Student: The target is an alkyl hydroperoxide reductase subunit C/thiol specific antioxidant domain-containing protein from Nitrosomonadales, possibly just one domain of it: MKSGGTIIQCLFGLLLCLSSAYSSAAQIAKHFVRGSYQEIVSARVGKPFIISLWSLDCTYCHDDMVLFGKLSKKYHNLDLVLISTDTPDQMKEIARTLQKYPLKKAESWVFADSFVERLRYEVDTQWYGELPRTYFYDAQGHALALSGKLDYAQIERWIRTSKKNE

The starting design is an 82-residue minibinder: MTKVEYIVMLYEEVDSLYKEYLKAVKERGQEIDARLYFLHEEMENLAELAKAGKEDINDVLKFAELYYRRFMKLLEKYEASQ

The two are predicted to dock like this:
Amino acid sequence: MKSGGTIIQCLFGLLLCLSSAYSSAAQIAKHFVRGSYQEIVSARVGKPFIISLWSLDCTYCHDDMVLFGKLSKKYHNLDLVLISTDTPDQMKEIARTLQKYPLKKAESWVFADSFVERLRYEVDTQWYGELPRTYFYDAQGHALALSGKLDYAQIERWIRTSKKNE
Amino acid sequence: MTKVEYIVMLYEEVDSLYKEYLKAVKERGQEIDARLYFLHEEMENLAELAKAGKEDINDVLKFAELYYRRFMKLLEKYEASQ
């Protein structure tokens, strides 16, 4: 009887190659709609995390993404949620952009409602829509809100403090 | 006047004042306040939502009045600081 093992090994090797190619695909952002903000926060009760609101056209947001990329390498358990105020038809560009920093492990959302004012209000009634906008949540659920470009030492100090209080 | 017409009127006033603000900022060599920029953009979007008629007009009006007041307060603070 002819050896079926050689055919099986070739098919097995080919299947592994195809699987490897698929595993490199970029993550696509989730749709941020009414109720999404509470879903994000309620999933993290008792744990510190950072929410960053950003857009593709926001220059200072990209400066913050550089900092988050460096900090994510240094602090492997950093819980970072990125919410783009762009539109769902930009989801592929968002994903490609986040790979550059790299931030492809970060949870990523994009605004998916034309009534954007209502979405911003559900995030924070005191937020005027300016970018970048960052929320630092401690393990007790207290949020520090900052607008504008972040400072590396400020973020790192918060990370170290939030680890103590876990 | 209808709620749609009122929201459009609020936007038109904000738009007129924002254009005066941009002229003043340019003449003084100042940077634009990001909050005034975004409130102007948001008022335009609210006027468009009102005209499209696909959202609850009372919700659109609530946000239009809130953002109109925020814009006016920030602009008053700017003018007072000049």

Where do they meet?

Tutor: Mainly along binder helices 2 and 3. They face the target's helical Glu117, Arg118, Arg120 and Tyr121, flanked by loops carrying Phe115 and Tyr128 to Glu130. These structures, like the effect of every mutation, come from computational prediction rather than measurement.

Student: The first step is D59Y, in helix 3. What happens?

Tutor: Binder Asp59 touches target Phe115 and forms a salt bridge with Arg118. Tyrosine ranks worse than the start. No reliable pose emerges, but losing the charge pair is a plausible cause.

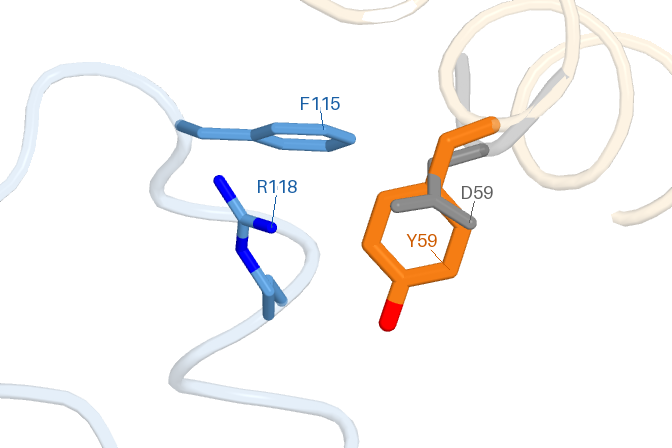
D59Y is shown with the old side chain gray, the new one orange, and target Phe115 and Arg118 blue. The close-ups each come from a single predicted structure, whose polar contacts are dashed; a bond that most other predictions lack is treated as absent in the text.

Student: What about F63L, a turn further along?

Tutor: Binder Phe63 lies against target Phe115, Glu117, Arg118 and Tyr121. The mutation is predicted to be very damaging. The binder cannot be placed with confidence, perhaps because leucine cannot fill the ring's space.

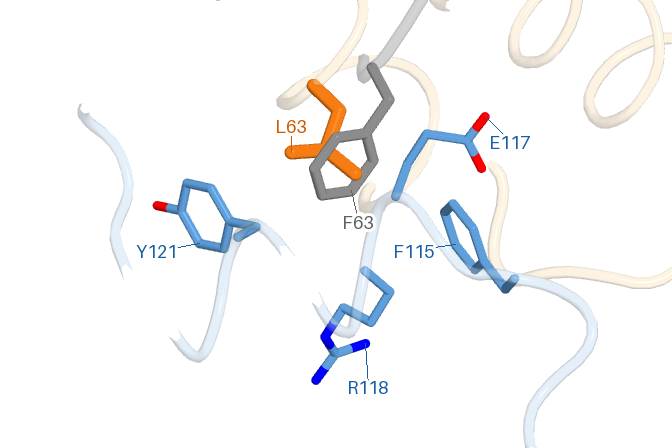
F63L is shown among target Phe115, Glu117, Arg118 and Tyr121.

Student: And E55D, in the loop before that helix?

Tutor: Binder Glu55 touches target Phe115 and pairs with Arg118, near the like-charged Asp113. Aspartate is predicted to be tolerated, without gain, so the start remains the running best. The shorter acid keeps those contacts, suggesting that exact reach matters little.

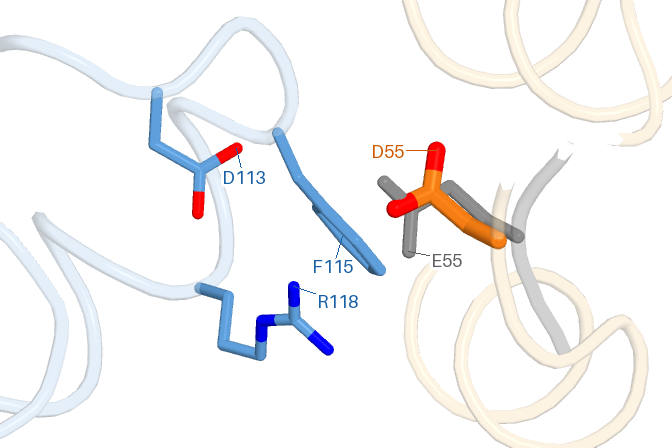
E55D appears beside target Asp113, Phe115 and Arg118.

Student: How does L66K fare?

Tutor: Binder Leu66, in helix 3, rests on target Tyr121. The predicted effect is negative. Lysine still touches the ring, but a charge may suit that spot less well than a nonpolar group.

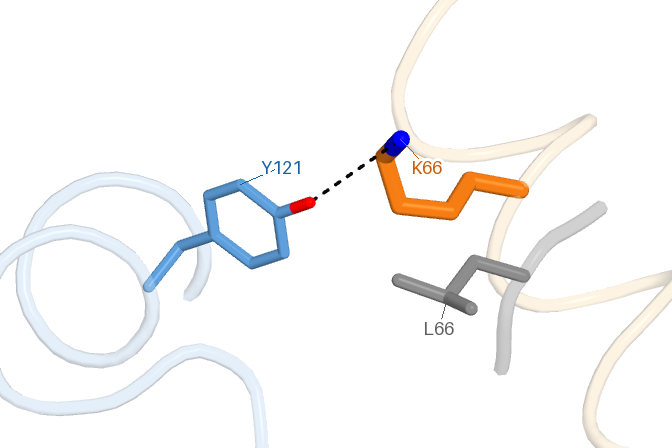
L66K is drawn with target Tyr121.

Student: What does N45R do in helix 2?

Tutor: Binder Asn45 hydrogen-bonds to target Glu117 and the Ser114 backbone. This step ranks about the same and is not kept. Arginine retains the backbone bond and forms a salt bridge with Glu117, while binder Leu46 loses contact with target Phe115, so gains and losses may cancel.

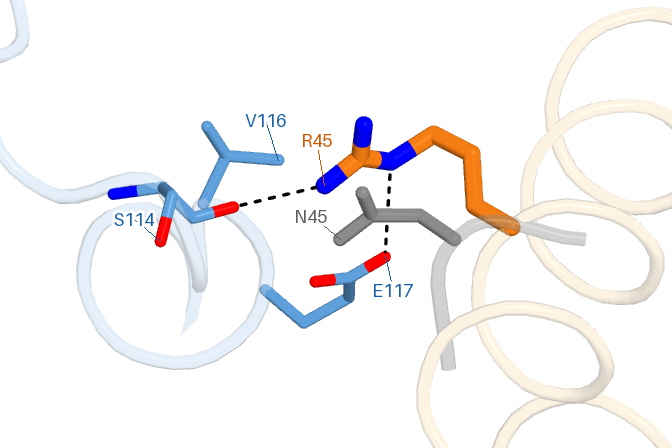
N45R is shown near target Ser114, Val116 and Glu117.

Student: And R35S, earlier in that helix?

Tutor: Binder Arg35 lies along target Tyr128 and Glu130. Serine is computed to be unfavorable. There is no dependable pose to inspect, though serine is probably too short to cover that loop.

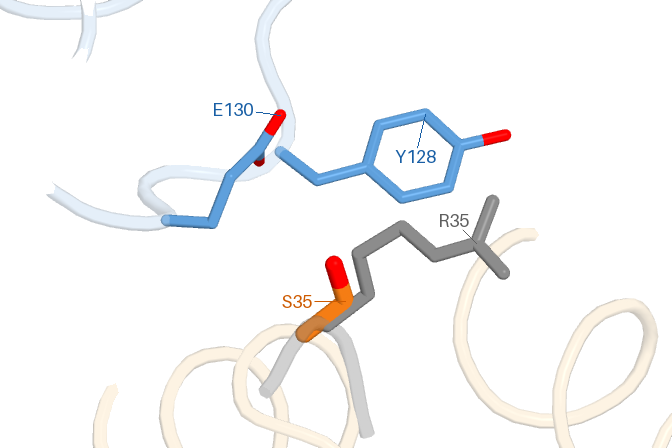
R35S appears with target Tyr128 and Glu130.

Student: The next step is L39M+E48K, both in helix 2. What follows?

Tutor: Binder Leu39 touches target Tyr128, while binder Glu48 has no consistent target contact. The pair is predicted to be advantageous and becomes the running best. Met39 still meets Tyr128, and Lys48 finds no lasting partner. Flexible methionine may fit the ring better, but neither mutation can be credited alone.

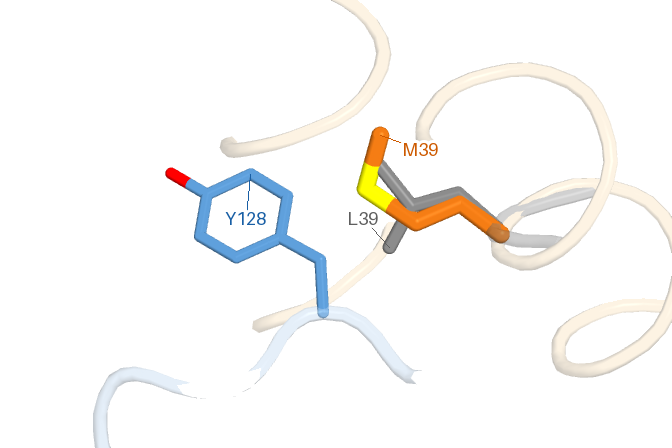
L39M is shown beside target Tyr128.

Student: With those carried forward, what about F38M+L46F?

Tutor: In binder helix 2, Phe38 now touches target Gly129, Glu130 and Leu131, and Leu46 touches target Phe115 and Glu117. This variant ranks far worse. Met38 reaches only Gly129, while Phe46 keeps leucine's partners. The larger ring might crowd them, or methionine might fit poorly; the effects cannot be separated.

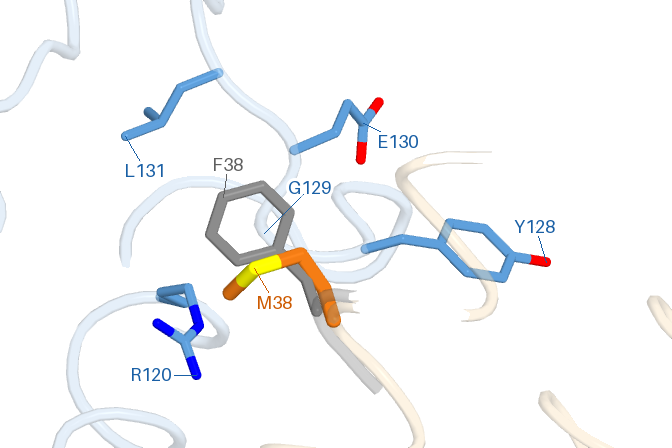
F38M is drawn with target Arg120, Tyr128, Gly129, Glu130 and Leu131.

Student: And K62E+L74K, in helix 3?

Tutor: Binder Lys62 only grazes target Tyr121, and binder Leu74 leans on target Tyr128. Together the mutations are computed to be unfavorable. Neither new residue keeps regular contact with the target. Lost nonpolar packing could be responsible, as could the charge reversal.

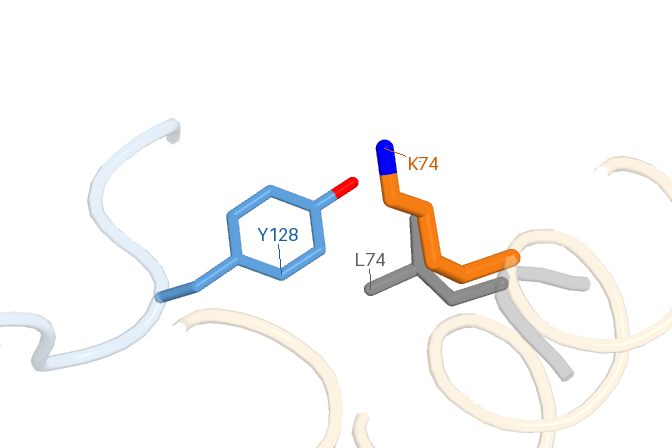
L74K appears with target Tyr128.

Student: What happens with F38A?

Tutor: Binder Phe38 again starts against target Gly129, Glu130 and Leu131. The predicted effect is strongly positive, making this the running best. Alanine touches only Gly129. Binder Glu42 is no longer close to the like-charged target Glu117, although binder Asp59 loses its salt bridge here. A small side chain probably lets the helix settle better against the loop. Methionine also touched only Gly129, so shedding the other contacts is unlikely to explain that earlier result.

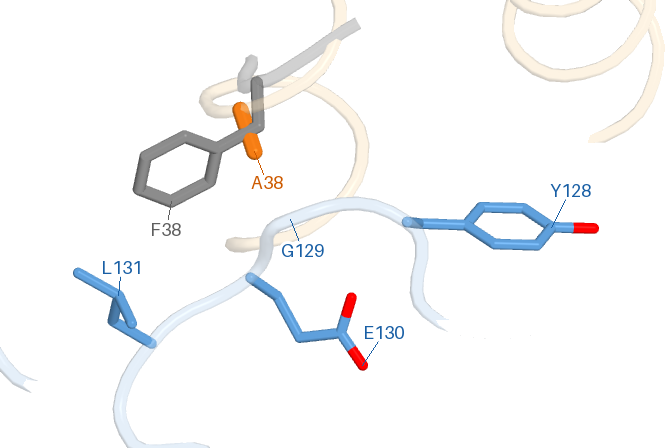
F38A is shown with target Tyr128, Gly129, Glu130 and Leu131.

Student: What does E42S do on that background?

Tutor: Binder Glu42, in helix 2, forms a salt bridge with target Arg120 but also touches Glu117. Serine ranks better and joins the running best. It hydrogen-bonds to both residues, while binder Leu74 leaves target Tyr128. A small neutral hydroxyl can donate and accept hydrogen bonds, which may suit these neighboring opposite charges.

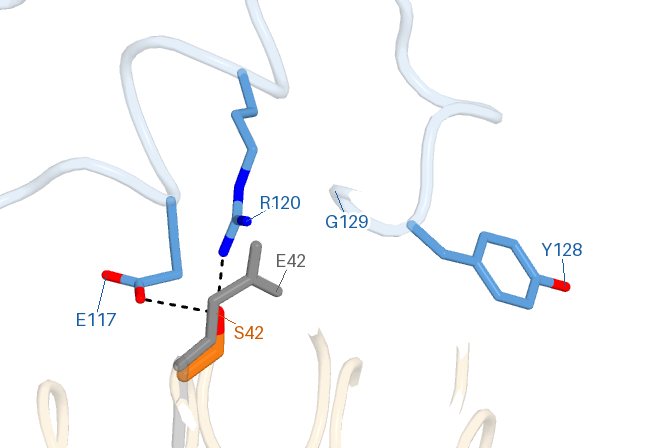
E42S appears among target Glu117, Arg120, Tyr128 and Gly129.

Student: How about L66Y?

Tutor: Binder Leu66 still rests on target Tyr121. Tyrosine is predicted to be tolerated, and the running best stands. It keeps that contact and bonds to the target Thr125 backbone, but other contacts disappear, including binder Glu31's hydrogen bond to target Tyr60. The trade seems roughly even.

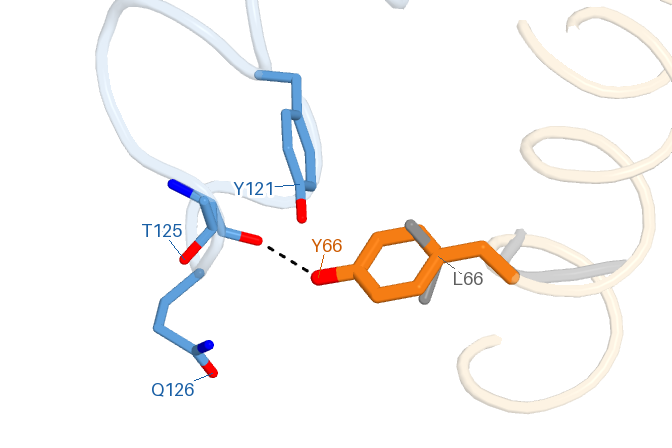
L66Y is drawn beside target Tyr121, Thr125 and Gln126.

Student: What comes of S42Y+L46N?

Tutor: Binder Ser42 bonds to target Glu117 and Arg120, and binder Leu46 sits against target Phe115 and Glu117. This step is computed to be highly unfavorable. Tyr42 touches serine's partners and target Gly129 without the hydrogen bonds, while Asn46 bonds to Glu117 but loses Phe115. Crowding, lost nonpolar contact or both may be responsible.

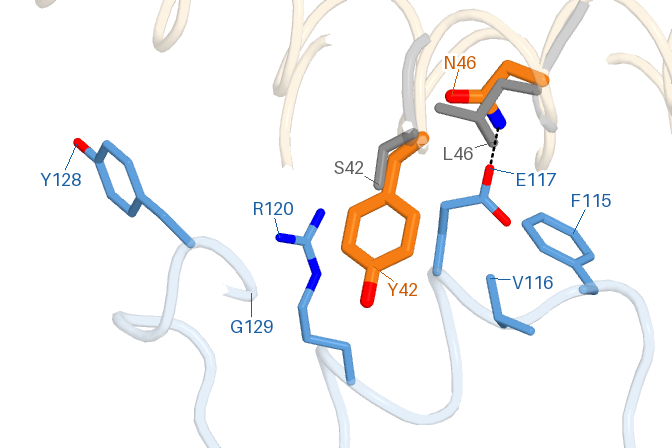
S42Y+L46N is shown with target residues including Phe115, Glu117, Arg120 and Gly129.

Student: And S42K alone?

Tutor: It replaces the same binder hydroxyl that links target Glu117 and Arg120. Lysine ranks far worse, leaving no trustworthy pose. It could in principle pair with Glu117, but it may be too long and be repelled by Arg120.

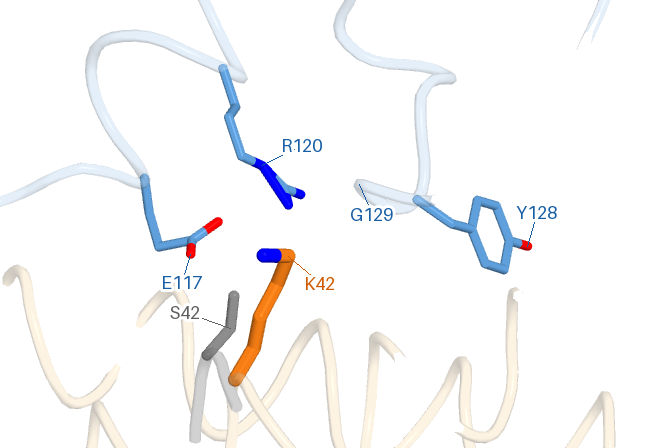
S42K appears with target Glu117, Arg120, Tyr128 and Gly129.

Student: What about R70K, in helix 3?

Tutor: Binder Arg70 bonds to the target Thr125 backbone and lies against Tyr128. The predicted effect is neutral, so arginine stays. Lysine keeps the ring contact without the hydrogen bond, suggesting that this bond is dispensable.

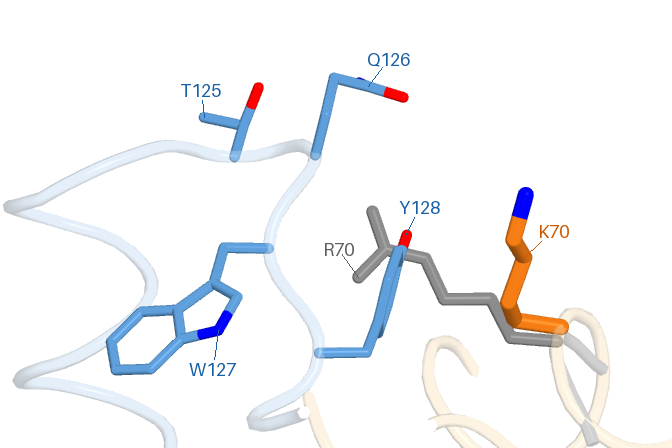
R70K is drawn near target Thr125, Gln126, Trp127 and Tyr128.

Student: How does A34P+Y67D compare?

Tutor: Binder Ala34, in helix 2, touches target Glu130. Binder Tyr67, in helix 3, contacts target Glu117 and hydrogen-bonds to Arg120. The pair ranks about level with the running best and is not kept. Pro34 still touches Glu130, and Asp67 forms a salt bridge with Arg120, possibly offsetting the lost ring. Proline may be accommodated because it sits near the start of its helix.

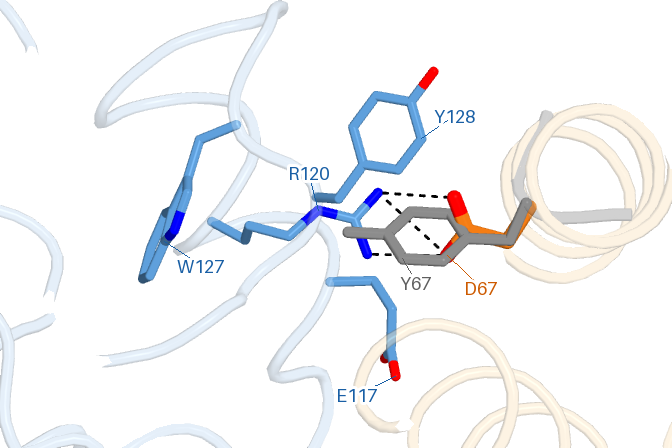
Y67D is shown with target Glu117, Arg120, Trp127 and Tyr128.

Student: Which design ranks best overall?

Tutor: The one carrying F38A+L39M+E42S+E48K, which ranks far better than the start and has a confidently predicted interface: MTKVEYIVMLYEEVDSLYKEYLKAVKERGQEIDARLYAMHESMENLAKLAKAGKEDINDVLKFAELYYRRFMKLLEKYEASQ

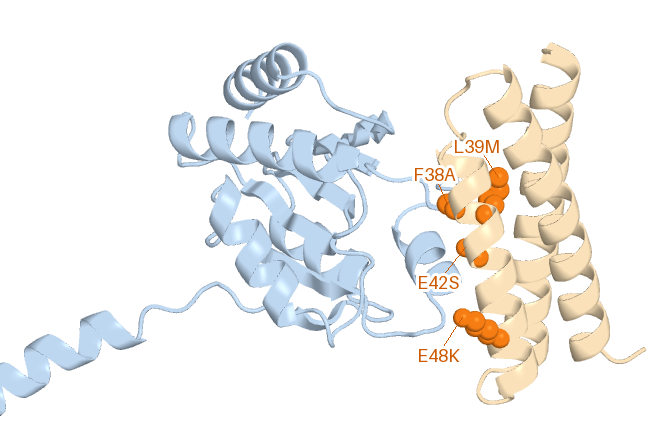
The final complex has the target in pale blue and the binder in pale orange, with side chains that differ from the start as orange spheres.

Student: So what does this target want from a binder?

Tutor: The predictions favor small side chains at two places on binder helix 2: alanine at 38, against target Gly129, and serine at 42, bonding to target Glu117 and Arg120. Phenylalanine at 38 and long, charged residues at 42 rank below them.

Elsewhere they favor keeping substantial packing. Binder Phe63 sits against target Phe115 and Tyr121, leucine or tyrosine at 66 covers Tyr121, and binder Arg35 and Met39 meet target Tyr128. Binder Leu46 also seems worth keeping, though the evidence for it and for Met39 comes only from paired mutations.

Among polar contacts, they favor binder Asp59 opposite target Arg118, a salt bridge that is present in the final model, and accept either acid at 55. Binder positions 45, 67 and 70 allow some latitude. The clearest changes to avoid are leucine at 63 and lysine at 42, followed by tyrosine at 59, lysine at 66 and serine at 35.